Side-chain edits in a nanobody designed against a nucleotidyltransferase domain-containing protein

The target is a nucleotidyltransferase domain-containing protein from a Chloroflexota bacterium.

Target sequence: MIDIAAVRRNLATRAERQLAEREKRRAAAEQAVTAAARRAAPSFPSVRRVFLFGSVIRNNAFRADSDVDVAVEGLGTADYFAIWRAIEEAAPEWTVDVRDITQPSEFADRVRSTGKQIYERVDPTAEG

Starting nanobody, numbered sequentially along the chain: QVQLQESGGGSVQAGGSLTLSCAASGYGSRIFLMGWFRQAPGKENEGVAAISIYTGSTTYADSVKGRFTISRDNAKDTVYLRMNSLKPEDTAIYYCASLSRNPRTGKTTIYWGQGTQVTVSS

Predicted complex (target, then binder):
Amino acid sequence: MIDIAAVRRNLATRAERQLAEREKRRAAAEQAVTAAARRAAPSFPSVRRVFLFGSVIRNNAFRADSDVDVAVEGLGTADYFAIWRAIEEAAPEWTVDVRDITQPSEFADRVRSTGKQIYERVDPTAEG
Amino acid sequence: QVQLQESGGGSVQAGGSLTLSCAASGYGSRIFLMGWFRQAPGKENEGVAAISIYTGSTTYADSVKGRFTISRDNAKDTVYLRMNSLKPEDTAIYYCASLSRNPRTGKTTIYWGQGTQVTVSS
């Protein structure tokens, strides 16, 4: 005697748990890379803003093999190597993909409008 | 472990052009970023250009914007630096660099080539 209703409830509960674990992984990646970027960015005087974008900031879009997408505004060439290395070393469980959005572009505009800003440099001489 | 081999350096007159190439061999290493640095006598190492391997996103030093172009061969782990309108102040040893993850250790490391001389005479 198979209880069909009990089988359905068990399958639904397993699916809900799998979605919850995926969201937990996404949130952990977001938190770790945010912390790593906030620790690294102050050491780079030209860096103005840092954003997360892509699947890491969308519910249920972040997969086990996803990179954490990071966009940096105000990035010099040597700083590109150094900030990427610094973020990877501070968040070693996660693989990041660092994009330079210093120059105007449709991509940069989309990141600035739909991404999650996680850092902005405070100019100590910009007092009101 | 990544190995980098530069070529294409040499001497040119001011206003001339050169193209540098850098071939990477990554023995199980994941390469994220490749680029060019330069060091002139008595000066610090300067980042010239870089390209993200996955996205093709590029960056340039202000001193070379509009004159230099970095690119990659999609079929090979090779990047190029096309240098136009060369000036005497571009004279330097040019080094290829890669940012790579060693799969054995998990460490992200900057690997350097041996360098190639570029000389621009007036």

All structures and binding outcomes described here are computed predictions rather than measurements.

The first candidate changes threonine 55 to aspartate in CDR2, and the predicted effect on binding is unfavorable. Thr55 packs against and hydrogen-bonds to the target's Arg99, whereas aspartate forms a salt bridge with it. Binder Tyr54 and Thr108 gain contacts, but Ala50 leaves the target's Phe81, and the binder's Leu99 leaves Arg85. The lost packing may outweigh the new charge pair, and the starting design remains the baseline.

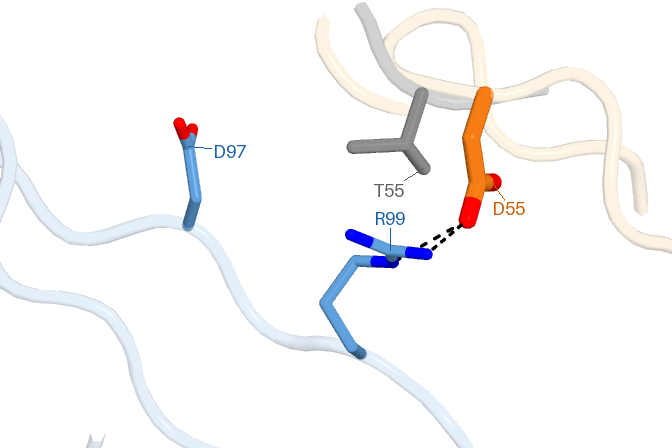
Threonine 55 to aspartate beside Asp97 and Arg99, with the old side chain gray, the new one orange and target residues blue. Here and below, any dashes link polar atoms that lie close in one sampled model; the text follows the consensus of the predictions, so the two can differ.

Changing threonine 109 to aspartate in CDR3 makes the modelled binder hold the target more tightly. Threonine has no steady partner, while aspartate forms a salt bridge with Arg85 on a target helix. Binder Arg101 also gains a hydrogen bond to the target's Thr95. An idle position now complements a nearby positive charge, which plausibly explains the gain, and this candidate becomes the baseline.

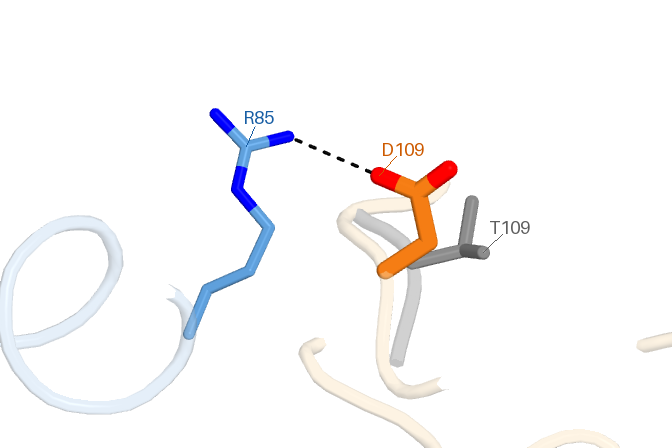
Threonine 109 to aspartate, with the target's Arg85.

With aspartate 109 changed to isoleucine, the binder is expected to bind far less tightly. Isoleucine cannot pair with the target's Arg85, and no reliable binding arrangement emerges. The missing salt bridge does not explain the size of the loss, since the original threonine also lacks it.

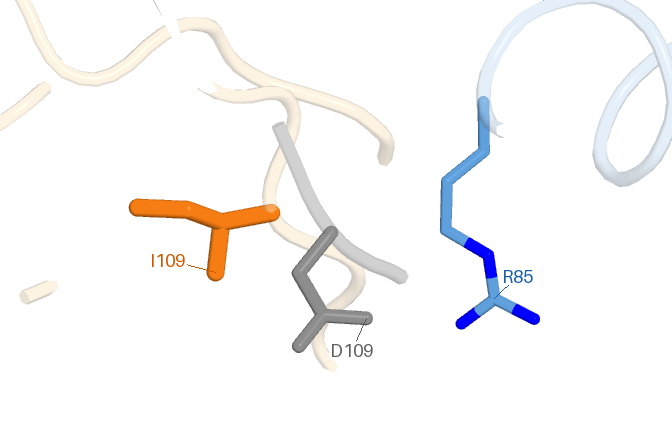
Aspartate 109 to isoleucine, overlaid on the baseline's pose, with the target's Arg85.

Changing aspartate 109 to tryptophan is a predicted loss for binding. The large ring rests against the target's Arg85 but offers no opposing charge. Taken together, the variants suggest that this arginine is better met by an acid than by hydrophobic bulk, and Asp109 stays.

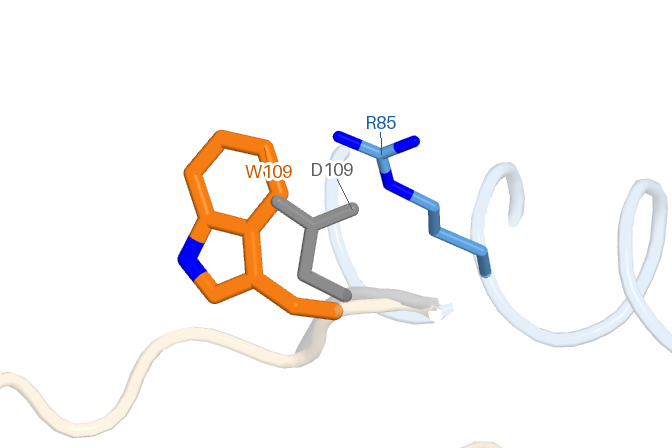
Aspartate 109 to tryptophan, with the target's Arg85.

For arginine 30 to alanine in CDR1, the computed effect is unfavorable. Arg30 forms a salt bridge with Asp67 in a target loop, while the short, neutral alanine finds no lasting contact. A new backbone hydrogen bond from binder Tyr60 to the target's Thr77 apparently fails to compensate, so arginine is kept.

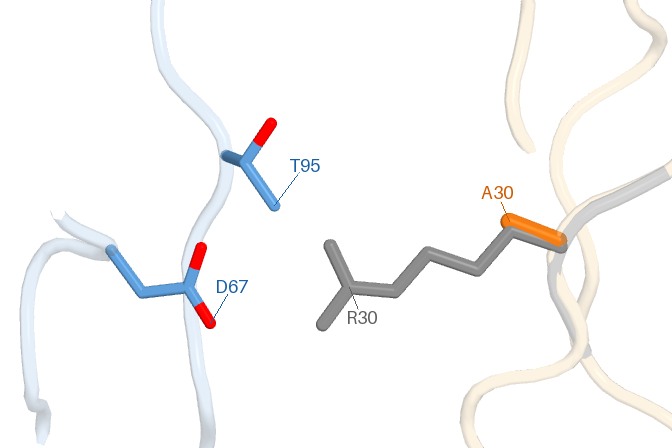
Arginine 30 to alanine, with the target's Asp67 and Thr95.

Put simply, changing arginine 101 to glutamine in CDR3 makes the modelled binder hold on far less tightly. Arg101 forms a salt bridge with the target's Glu88 and both packs against and hydrogen-bonds to Thr95. With the shorter, uncharged glutamine, the binder cannot be placed with confidence. Arginine's reach and charge probably help secure this loop, and it is retained.

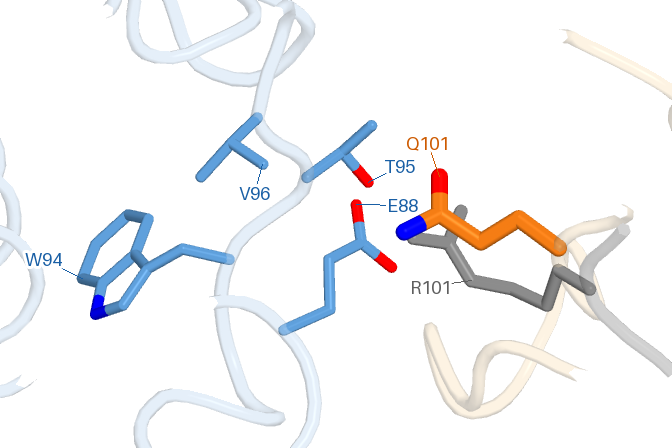
Arginine 101 to glutamine, overlaid on the baseline's pose, with the target's Glu88, Trp94, Thr95 and Val96.

With phenylalanine 32 changed to arginine in CDR1, the binder is expected to bind more tightly. Phe32 lies against the target's Trp84 and Thr95. Arginine keeps the Trp84 contact and adds a salt bridge to Glu88, suggesting that a long chain with a charged tip suits a place where an aromatic ring neighbors an acid. The gain comes despite binder Arg30 losing its bridge to Asp67, and this candidate becomes the baseline.

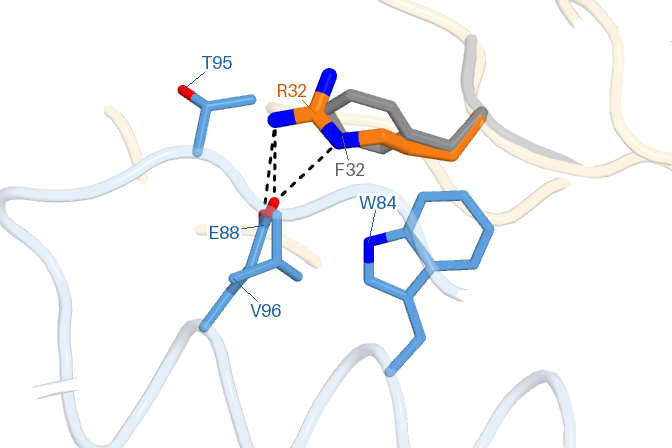
Phenylalanine 32 to arginine, with the target's Trp84, Glu88, Thr95 and Val96.

Changing threonine 55 to aspartate on this baseline makes little predicted difference to binding. Aspartate preserves threonine's packing on the target's Arg99 and adds a salt bridge, this time with no losses elsewhere. In neither background does that charge pair bring a benefit, perhaps because it barely repays the cost of taking both groups out of water. Thr55 stays.

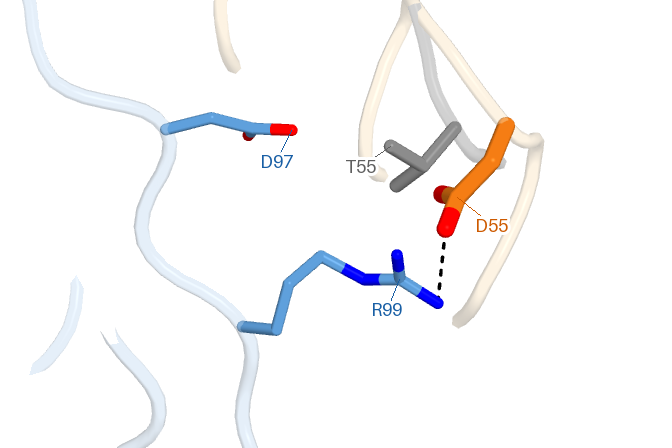
Threonine 55 to aspartate, with the target's Asp97 and Arg99.

For serine 57 to valine in CDR2, the prediction is essentially no effect. Serine hydrogen-bonds to the target's Arg99, whereas valine has no hydroxyl and only grazes it. That bond seems to contribute little, and the baseline is unchanged.

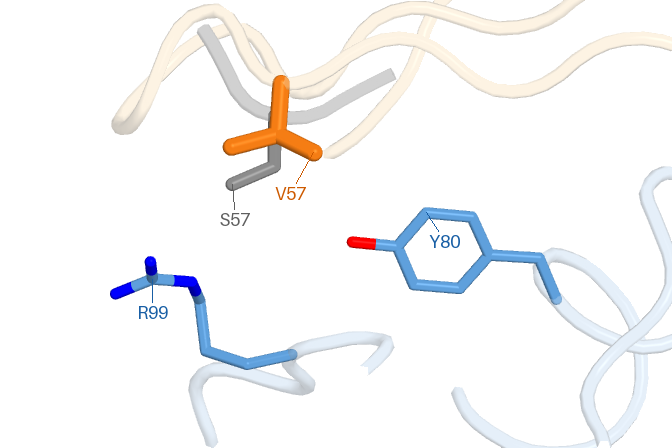
Serine 57 to valine, with the target's Tyr80 and Arg99.

Changing glycine 35 to leucine in CDR1 makes the modelled binder grip the target far less tightly. Glycine just brushes the target's Phe81, while leucine makes only glancing contact with Thr77 and Tyr80. Binder Leu33 and Phe37 both lose Phe81, and Arg32 trades Glu88 for Asp67. New contacts from binder Ala50 and Thr108 also point to a shifted interface. Glycine probably leaves the room that the Phe81 ring needs, and it is kept.

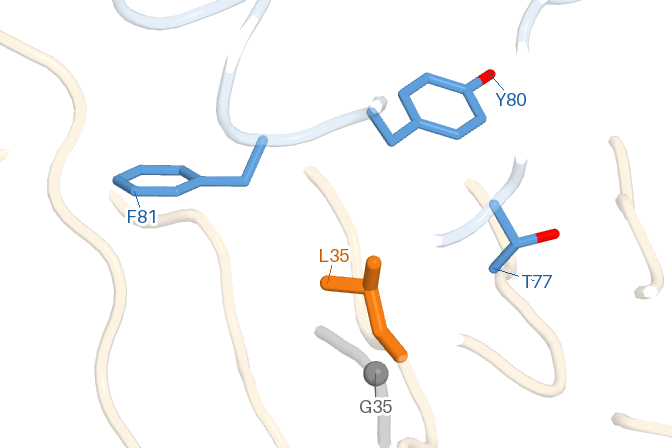
Glycine 35 to leucine, with the target's Thr77, Tyr80 and Phe81.

With arginine 32 changed to lysine, the binder is expected to bind about as tightly. Lysine reproduces both the packing on the target's Trp84 and the salt bridge to Glu88. The useful feature therefore appears to be a long, positively charged side chain of either kind. Arg32 remains in the baseline.

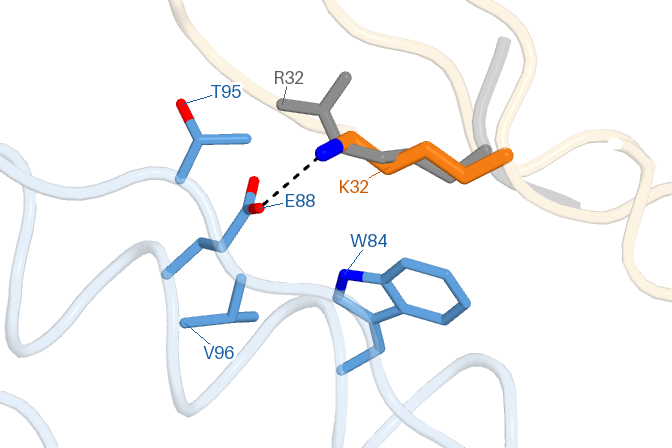
Arginine 32 to lysine, with the target's Trp84, Glu88, Thr95 and Val96.

Changing leucine 99 to asparagine in CDR3 is a large predicted loss for binding. The binder's Leu99 nestles against Phe81, Trp84 and Arg85 on the target helix, while asparagine scarcely reaches the two rings. Binder Ala50 also loses Phe81, and Asp109 and Ile110 both lose Arg85. A polar amide is likely a poor match for this aromatic surface, and its effects seem to spread to neighboring contacts. Leucine stays.

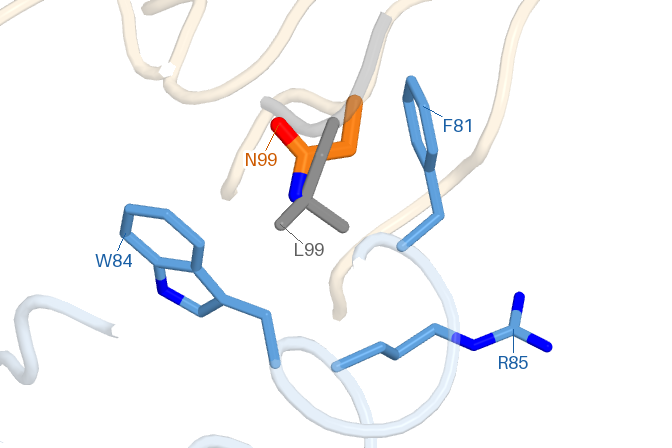
Leucine 99 to asparagine, with the target's Phe81, Trp84 and Arg85.

For leucine 33 to isoleucine in CDR1, the computed effect is unfavorable. Both residues pack against the target's Tyr80, Phe81 and Trp84, so the contacts do not explain the result. Isoleucine branches closer to the backbone and may fit these rings less well. Leu33 is retained.

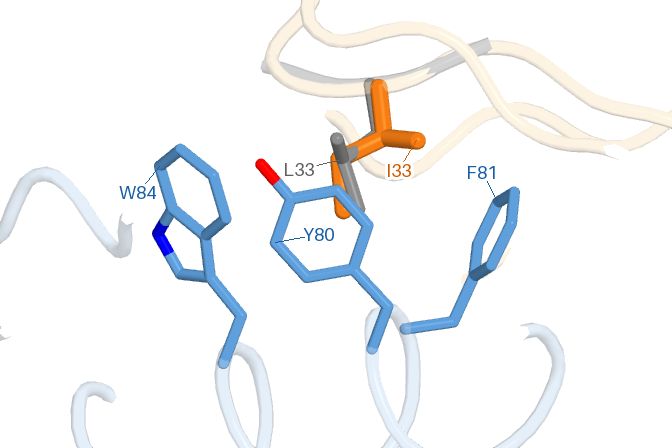
Leucine 33 to isoleucine, with the target's Tyr80, Phe81 and Trp84.

Put simply, changing serine 52 to leucine in CDR2 makes the modelled binder hold the target more tightly. Serine makes only faint contact with the target's Tyr80 and Asp97, whereas leucine packs against helical Trp84 and against Arg99 on a strand. It probably fills spare space between them with nonpolar surface. Although binder Thr55 loses its packing on Arg99 and binder Leu99 loses Arg85, this candidate becomes the baseline.

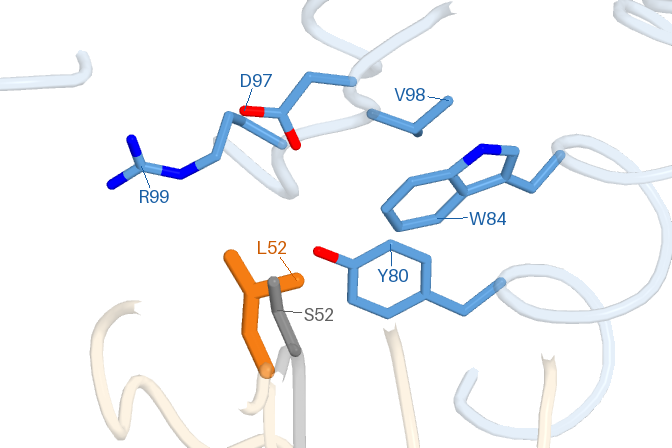
Serine 52 to leucine, with the target's Tyr80, Trp84, Asp97, Val98 and Arg99.

With tyrosine 54 changed to asparagine in CDR2, the binder is expected to bind about as tightly. Tyrosine has no steady target contact here, and asparagine merely skims the target's Asp97. The position appears peripheral, and Tyr54 stays.

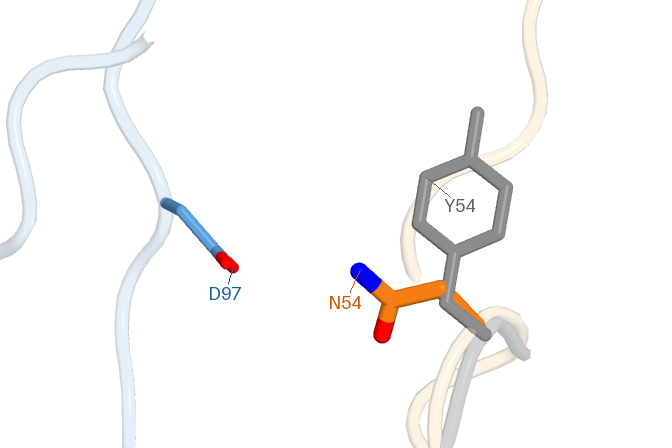
Tyrosine 54 to asparagine, with the target's Asp97.

Changing serine 57 to valine on this baseline is predicted to leave binding much as it is. Serine now has no stable partner, and valine again only grazes the target's Arg99. Binder Thr108 gains packing on Glu88 while Leu52 loses Arg99, changes that may offset each other. The edit is not carried forward.

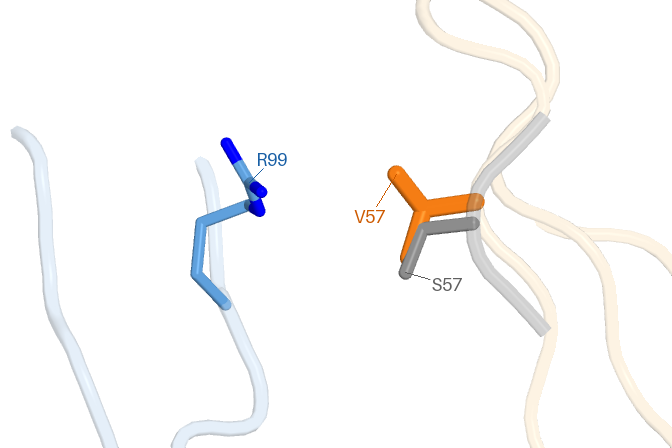
Serine 57 to valine, with the target's Arg99.

The best design combines threonine 109 to aspartate, phenylalanine 32 to arginine and serine 52 to leucine. It is predicted to bind far better than the starting nanobody, through a confidently modelled interface.

Final sequence: QVQLQESGGGSVQAGGSLTLSCAASGYGSRIRLMGWFRQAPGKENEGVAAILIYTGSTTYADSVKGRFTISRDNAKDTVYLRMNSLKPEDTAIYYCASLSRNPRTGKTDIYWGQGTQVTVSS

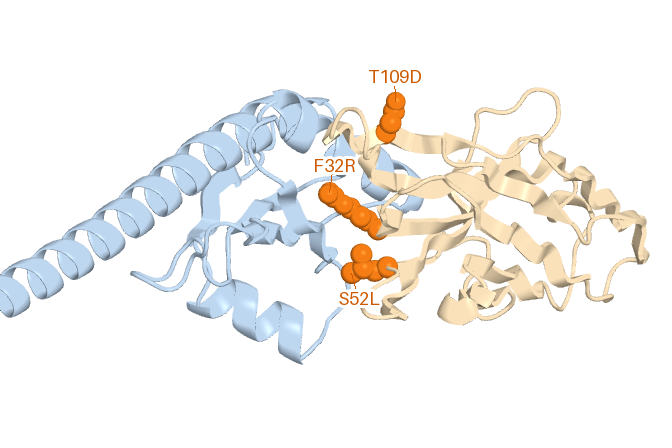
The final complex, with the target pale blue, the binder pale orange and side chains that differ from the start as orange spheres.

The predictions favor a binder that covers the target's helical Tyr80, Phe81 and Trp84 with well-fitted nonpolar side chains. Leucines at binder positions 33 and 99 do this, supported by Phe37, Ala50, Ala97 and Ile110 around Phe81 and by Thr59 against Tyr80. Leu52 extends the cover toward the target's Arg99, while glycine at binder position 35 appears to preserve space for Phe81.

Around this core, the predictions favor complementary charge at particular sites: aspartate at binder position 109 for the target's Arg85, arginine or lysine at 32 for Glu88, and arginine at 30 for Asp67, a bridge that is present again in the final model. Arginine is also preferred at binder position 101, where it ultimately hydrogen-bonds to Thr95. The edits tried at 54, 55 and 57 bring no predicted gain, even with a new salt bridge. The models disfavor bulk at binder position 35, a polar amide at 99, isoleucine at 33, hydrophobic replacements at 109 and removal of the arginine at 30 or 101.